Fitting a nanobody to a DUF1918 domain

A small protein surface made of strands and loops poses a problem of exchange: every polar group that a binder covers gives up water and needs another partner, while nonpolar groups repay burial only if the shapes match. Here the surface belonged to a DUF1918 domain-containing protein from Actinomycetes, and the binder was a 126-residue nanobody. Every structure and outcome below reflects a prediction model's view of the interface, and none came from a laboratory.

Target sequence: MRAAVGDLIVSRPAVVGGHVREGVVVELRHPDGQPPFVVEWSDTGERTLVFPGPDTKVERHAEGSGA

Starting nanobody: QVQLVESGGGLVQAGGSLRLSCAVSGRTISDLDIGWFRQAPGKEREFVAGIRDRRGMTYVADSAKGRFTISRDNAKNSVYLQMDSLKPEDTALYYCAAQDIEYDLMIFDEKSFDYWGQGTQVTVSS

A model of the two together, with the target as the first chain:
């Protein structure tokens, strides 16, 4: 998985009844965008070093998804 | 209640090796993300290595890459940090920490870890 600054990270819950957590990539530790990267979480505003899982989604920051 | 007990610290000469152990009780390690952190005198605590037991995912901080290896033993419910090619700057109090697996990604920020051991001292002399 590769990411760029400004990309949306969508992490799915690992537990039944959990909710999706979203954050924005604010810093890359590798110039080519390979993990890990720093994500600012929308729910807390905190910045954390993140290693994505195999099911983690990266959505590009350019324009919102078409409806 | 999750309890973590570190062991294996000590005094070692530069270039030497140590193996730290983290024995976990109260929860199976297959349900946790487990990480090693360290704090040198006068410095902030920093991430060293982490492992997610379910998928065998491991990560090592850039400062330790190629020198430290994290592993697990499910039968002993324990996680290990093999430290090779030790340098004086590796001198620190090493903590084992754990967090519940809530999401499909791993976060190795100390504030996301809810369970902590007491630490084991590693001292590397020249």
């Amino acid at each position: 998985m590769r990411a760029a600054v400004g990309d949306l990270i969508v992490s799915r819950p690992a537990v039944v009844g959990g909710h999706v957590r979203e954050g924005v990539v604010v810093e890359l530790r590798h110039p080519d965008g390979q993990p890990p990267f720093v994500v600012e979480w929308s729910d807390t505003g905190e910045r954390t070093l993140v290693f994505p899982g195999p099911d983690t989604k990266v959505e590009r920051h350019a324009e919102g998804s078409g409806a | 209640q999750v309890q973590l007990v570190e062991s294996g610290g000590g005094l070692v000469q530069a270039g030497g090796s140590l193996r730290l152990s983290c024995a976990v009780s109260g929860r199976t390690i297959s349900d946790l993300d487990i990480g090693w952190f360290r704090q040198a005198p006068g410095k902030e605590r920093e991430f060293v290595a982490g492992i997610r037991d379910r998928r065998g995912m491991t990560y090592v901080a850039d400062s330790a890459k190629g020198r430290f290896t994290i592993s697990r033993d499910n039968a002993k419910n324990s996680v290990y940090l093999q430290m090779d090619s030790l340098k004086p700057e590796d001198t620190a109090l090493y903590y084992c920490a754990a967090q519940d697996i809530e999401y499909d990604l791993m976060i190795f920020d100390e504030k996301s870890f809810d369970y902590w051991g007491q630490g084991t001292q590693v001292t590397v002399s020249s």

Residues were numbered sequentially along each chain, without an antibody numbering scheme. The starting design, which the model could not place reliably on the target, was the first running best.

The first mutant combined R55Y in the binder's CDR2 loop with K111T in CDR3, at positions with no assignable contacts. Predicted binding was about unchanged. Removing two positive charges left the placement uncertain, and neither change was kept.

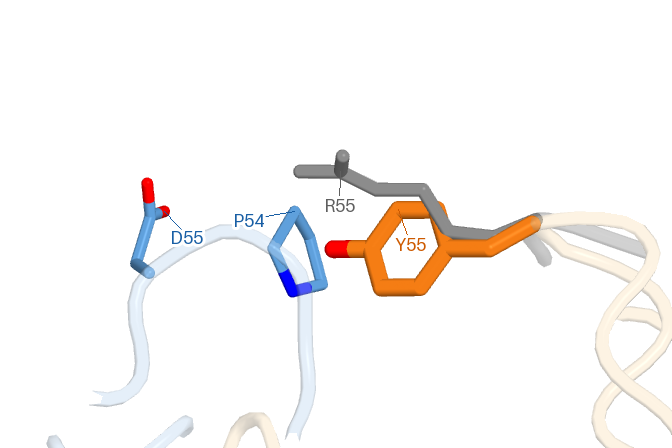
R55Y near target P54 and D55, with the old side chain gray, the new one orange and target residues blue. These views use one predicted model apiece and draw its polar contacts as dashes; the text counts only contacts that most of the models share.

The next mutant carried R55F, D104E and L105R, again at positions without known partners. It was predicted to bind more loosely than the running best. No dependable pose emerged to explain why.

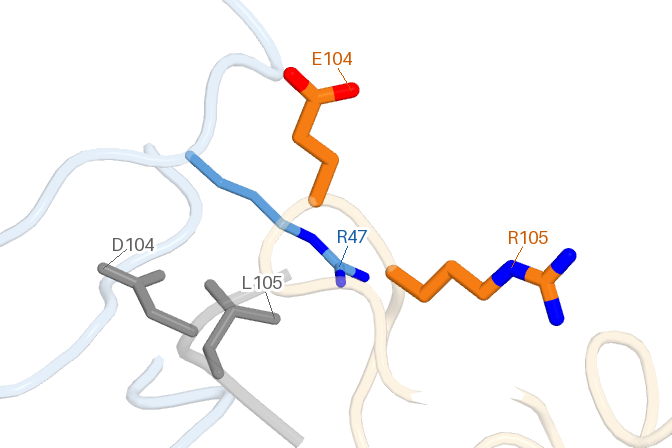
D104E and L105R near target R47, with the old binder laid onto the new pose.

Y59K and Y103D exchanged two binder tyrosines, also without defined contacts, for charged residues. The computed interface was poorer than that of the running best. Its geometry remained unresolved, so no cause could be assigned.

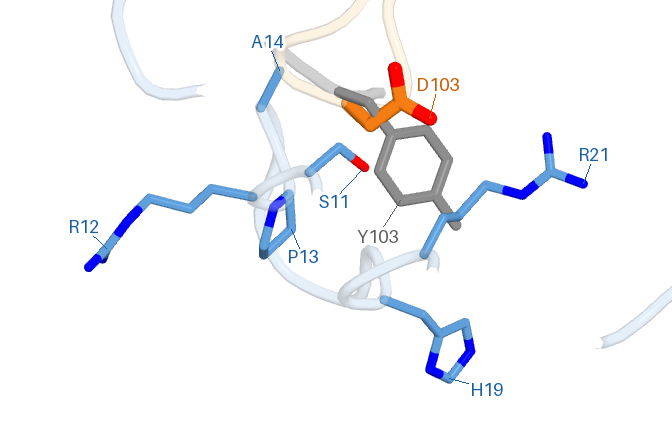
Y103D beside target S11 to A14, H19 and R21.

E102L, Y103D and F108L altered three CDR3 residues that still had no established partners. Against the running best, they were predicted to make a far better binder, and all three were carried forward. A defined pose appeared. Binder L102 formed a backbone hydrogen bond with target A14, while D103 only grazed the target near S11 and R21. Binder L108 rested on target P36, L49 and F51 and paired its backbone with L49. Main-chain pairing beside a nonpolar patch plausibly anchored the loop, although no single change could be credited.

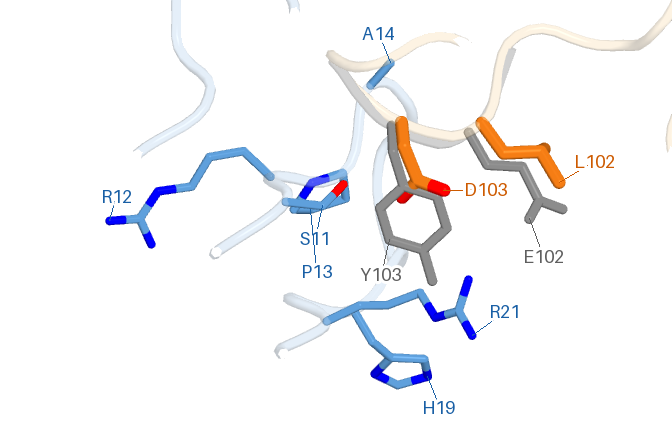
Y103D and E102L beside target S11 to A14, H19 and R21.

L102M and L108S then replaced the leucine bonded to target A14 and the one lying on P36, L49 and F51. Carrying them, the binder was greatly impaired in predicted binding. The defined pose vanished. Serine was probably too small and polar to cover the patch, though the methionine may have contributed.

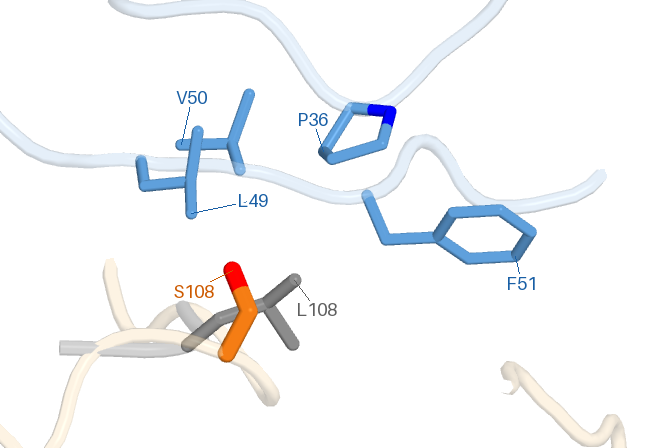
L108S near target P36 and L49 to F51, with the mutant laid onto the earlier pose.

T58S and D103Y changed two lightly engaged residues, the threonine brushing target F51 and the aspartate near S11 and R21. Modelled binding improved, and this mutant became the running best. Binder S58 remained peripheral, but Y103 lay against target P13 and R21. A broad ring suits the flat faces of proline and arginine, making the tyrosine the likelier, though unproven, source of the gain.

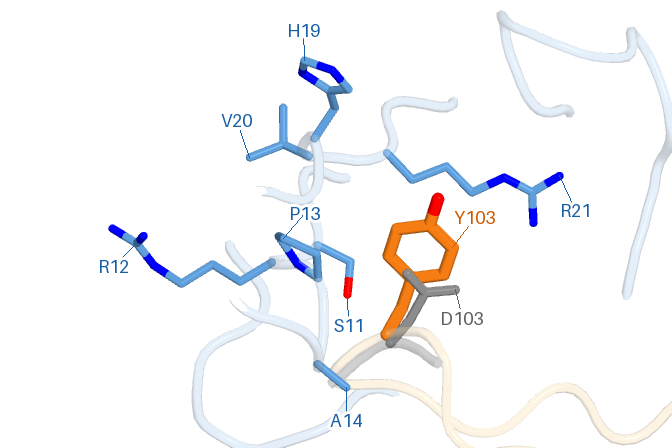
D103Y beside target S11 to A14 and H19 to R21.

Y103D and D104S removed that ring and its neighbor. Binder D104 had used its backbone to bond with target S11, R12, G53 and T56, and its side chain to bond with the backbone of D55 and T56, despite the like charge of D55. The mutant was predicted to bind far more loosely. Binder D103 gained a hydrogen bond to target S11, but S104 bonded only to R12. The lost network had probably tied two target loops to the binder.

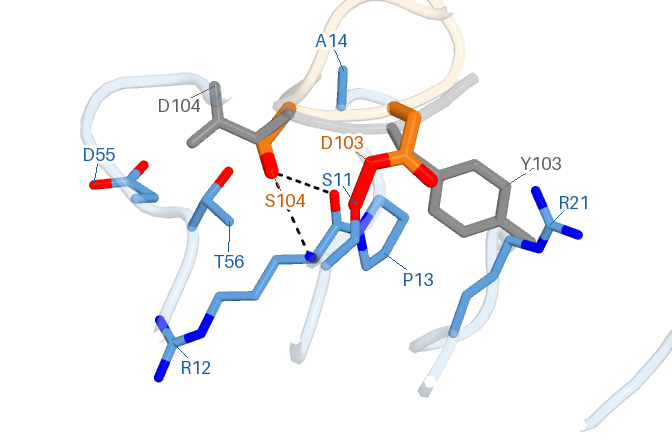
D104S and Y103D near target S11 to A14, R21, D55 and T56.

Y103F and D104L altered the same ring on target P13 and R21 and the same bonded aspartate. The computed interface was far poorer. Binder F103 packed only on target R21, and L104 kept one backbone bond to R12 while leaning on R12 and A14. Binder I107 also lost contact with target T48. New nonpolar contact apparently could not replace the hydrogen bonds.

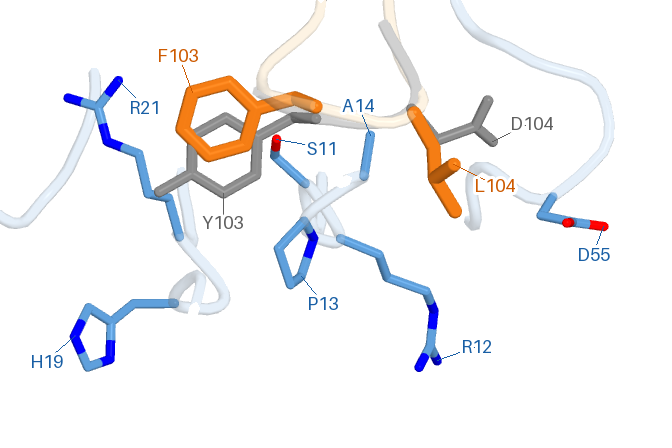
D104L and Y103F near target S11 to A14, H19, R21 and D55.

Y59F, D104I and L108T changed the bonded aspartate together with the tyrosine and leucine that shared target P36 and F51. They were predicted to leave a far poorer binder, and no reliable pose survived. Disturbing the polar network and the nonpolar patch at once may have left too little anchorage.

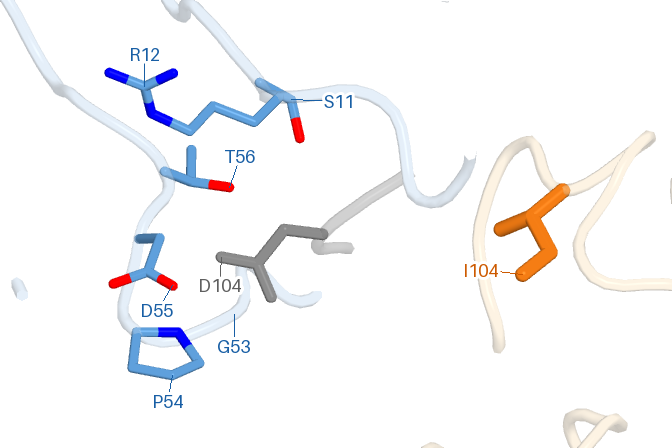
D104I near target S11, R12 and G53 to T56, with the mutant laid onto the earlier pose.

Y103G and L105F removed the ring from target P13 and R21 and enlarged a leucine that touched S11, W41 and V50. With these changes, predicted binding was impaired. Binder F105 kept the leucine's partners and reached target R21, but G103 made only glancing contact, and L102 lost its bond to target A14. Glycine may have both uncovered the surface and loosened the loop.

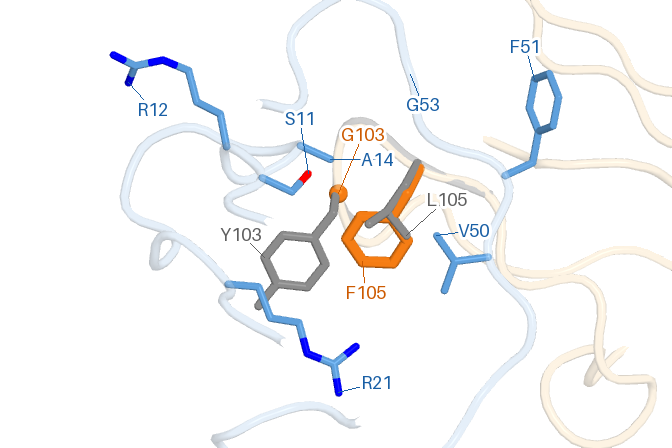
L105F and Y103G near target S11, R12, A14, R21, V50, F51 and G53.

Y103E and M106Y replaced the same ring and a methionine that both packed on target F51 and paired with its backbone. Modelled binding deteriorated sharply. Binder E103 gained a salt bridge with target R21 and a hydrogen bond to S11, while Y106 kept the backbone bond but lost the packing. Binder L108 reached target V50, yet contacts with target H30, T48 and G53 were lost elsewhere. An exposed salt bridge competes with water and probably could not offset these losses.

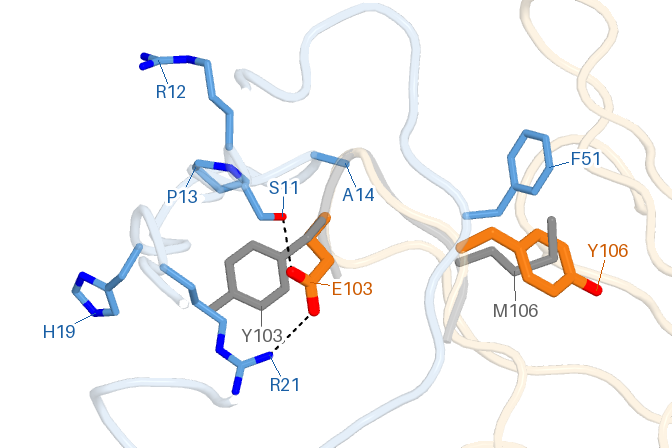
Y103E and M106Y near target S11 to A14, H19, R21 and F51.

In CDR2, M57W and Y59R changed a methionine lying on target G53 and the tyrosine on P36 and F51. The mutant was expected to bind much more loosely. Binder W57 still touched target G53, whereas R59 retained only F51. A flexible, charged side chain probably covered the patch less well, though the bulky tryptophan could also have been responsible.

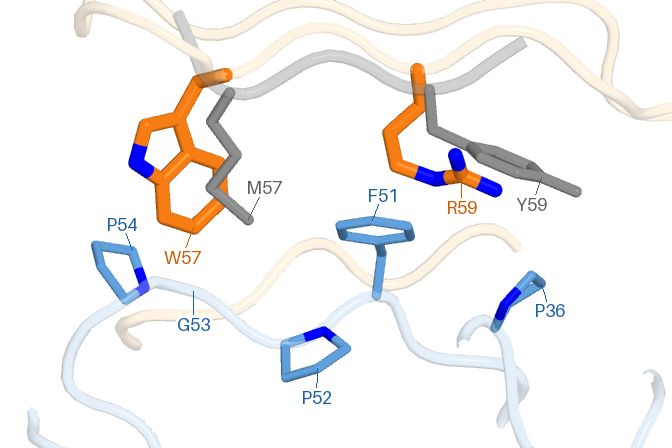
M57W and Y59R near target P36 and F51 to P54.

Y103I and D104L revisited the ring on target P13 and R21 and the aspartate bonded between the loops. The predicted interface was far worse. Binder I103 scarcely met the target, and L104 again kept only its bond to target R12, with packing on R12 and A14. Although binder L108 gained target V50, aliphatic side chains seemed to reproduce neither the ring's reach nor the aspartate's bonds.

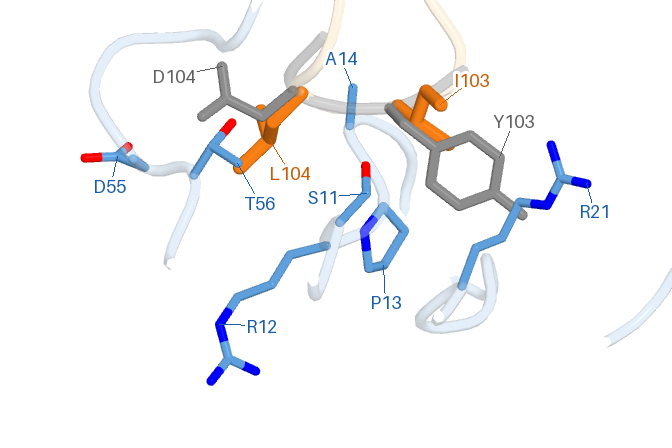
D104L and Y103I near target S11 to A14, R21, D55 and T56.

D33A and L102R changed a CDR1 aspartate with no steady target contact and the leucine whose backbone bonded to target A14. They were predicted to make a better binder, and both were carried forward. Binder A33 made no steady contact either, and R102 kept the same bond. Binder R54 gained packing on target P54, while D62 and L105 lost packing on target H30 and S11, respectively. These contacts did not clearly explain the gain.

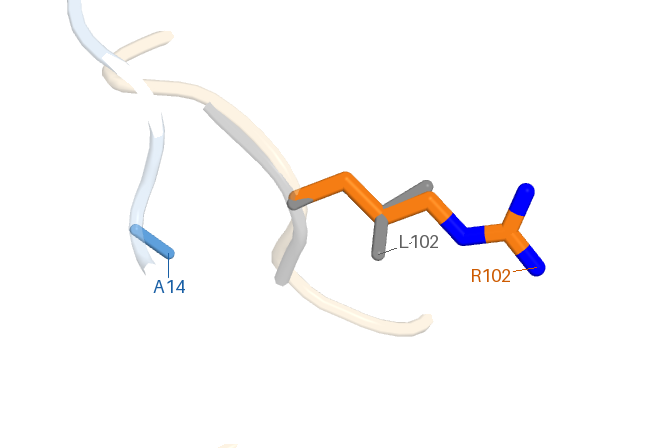
L102R beside target A14.

Y59R and Y103M replaced the tyrosine on target P36 and F51 and the one now touching S11, P13 and R21. Carrying them, the binder was severely impaired in computed binding. Binder M103 kept its partners and added target R12, and L105 regained S11, but R59 again lost P36. Binder R54 lost its packing on target P54 and its salt bridge with D55, and D104 lost its bond to target S11. The losses suggested a shifted fit that neither change alone could be blamed for.

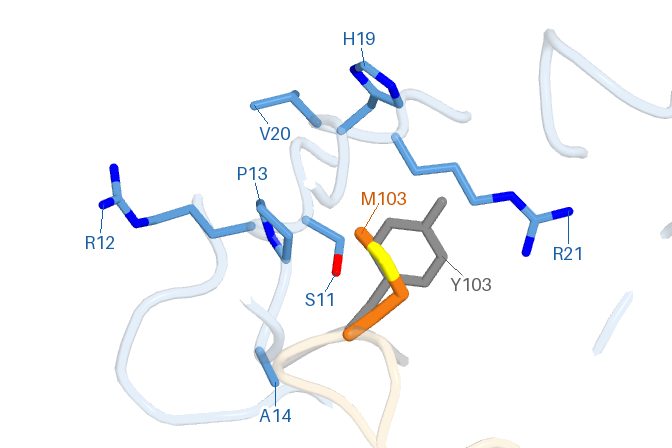
Y103M beside target S11 to A14 and H19 to R21.

Y59F and L108F changed the two residues sharing target P36 and F51, the leucine also contacting L49. Modelled binding fell steeply. Both phenylalanines kept the old contacts, and binder M57 gained target F51 and P52, although D62 lost its hydrogen bond to target H30. The contacts explained little; the missing hydroxyl or the extra bulk may have mattered.

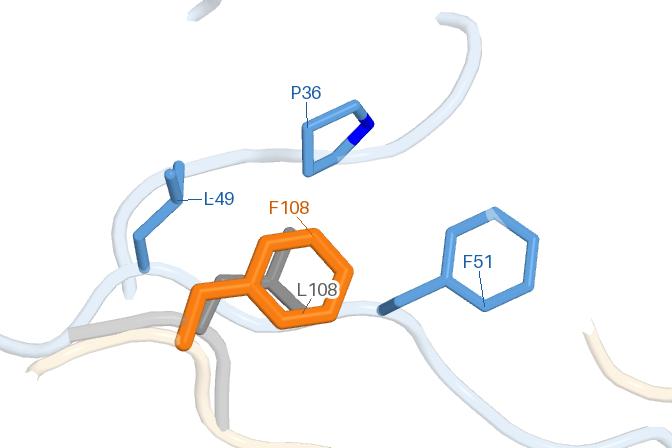
L108F beside target P36, L49 and F51.

The best design overall was therefore the mutant that introduced D33A and L102R. Relative to the start it carried D33A, T58S, E102R and F108L, with a confidently modelled interface and far better predicted binding.

Final sequence: QVQLVESGGGLVQAGGSLRLSCAVSGRTISDLAIGWFRQAPGKEREFVAGIRDRRGMSYVADSAKGRFTISRDNAKNSVYLQMDSLKPEDTALYYCAAQDIRYDLMILDEKSFDYWGQGTQVTVSS

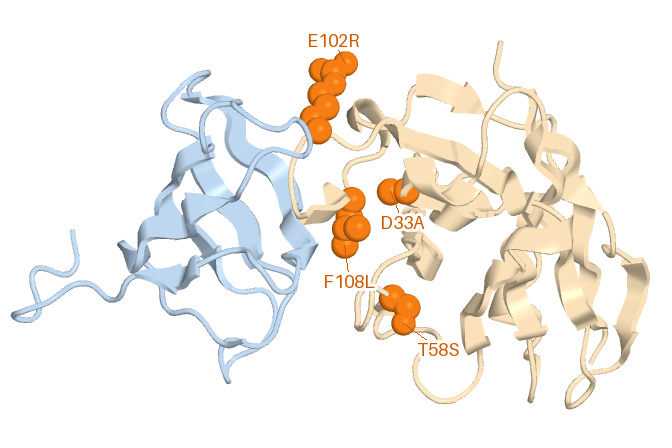
The whole final complex, with the target pale blue, the binder pale orange and side chains differing from the start as orange spheres.

On this target, the predictions favored a CDR3 whose backbone at 102, 104, 106 and 108 paired with the target's main chain. They favored tyrosine at binder 103 against target P13 and R21, and aspartate at 104 bonded to the backbone of target D55 and T56. Binder L105, M106, I107 and L108 supplied flexible nonpolar cover for target W41, V50, F51, T48, L49 and P36, supported by binder Y59. At the edges, binder R54 met target D55 and binder D62 met target H30, while position 102 accepted leucine or arginine.

Because changes always came in groups, the warnings were inferences. The predictions disfavored replacing binder D104, Y103 or Y59, and putting either a small polar residue or phenylalanine at 108. Neither a new salt bridge nor added bulk appeared to compensate for disturbing the hydrogen bonds and close packing of this interface.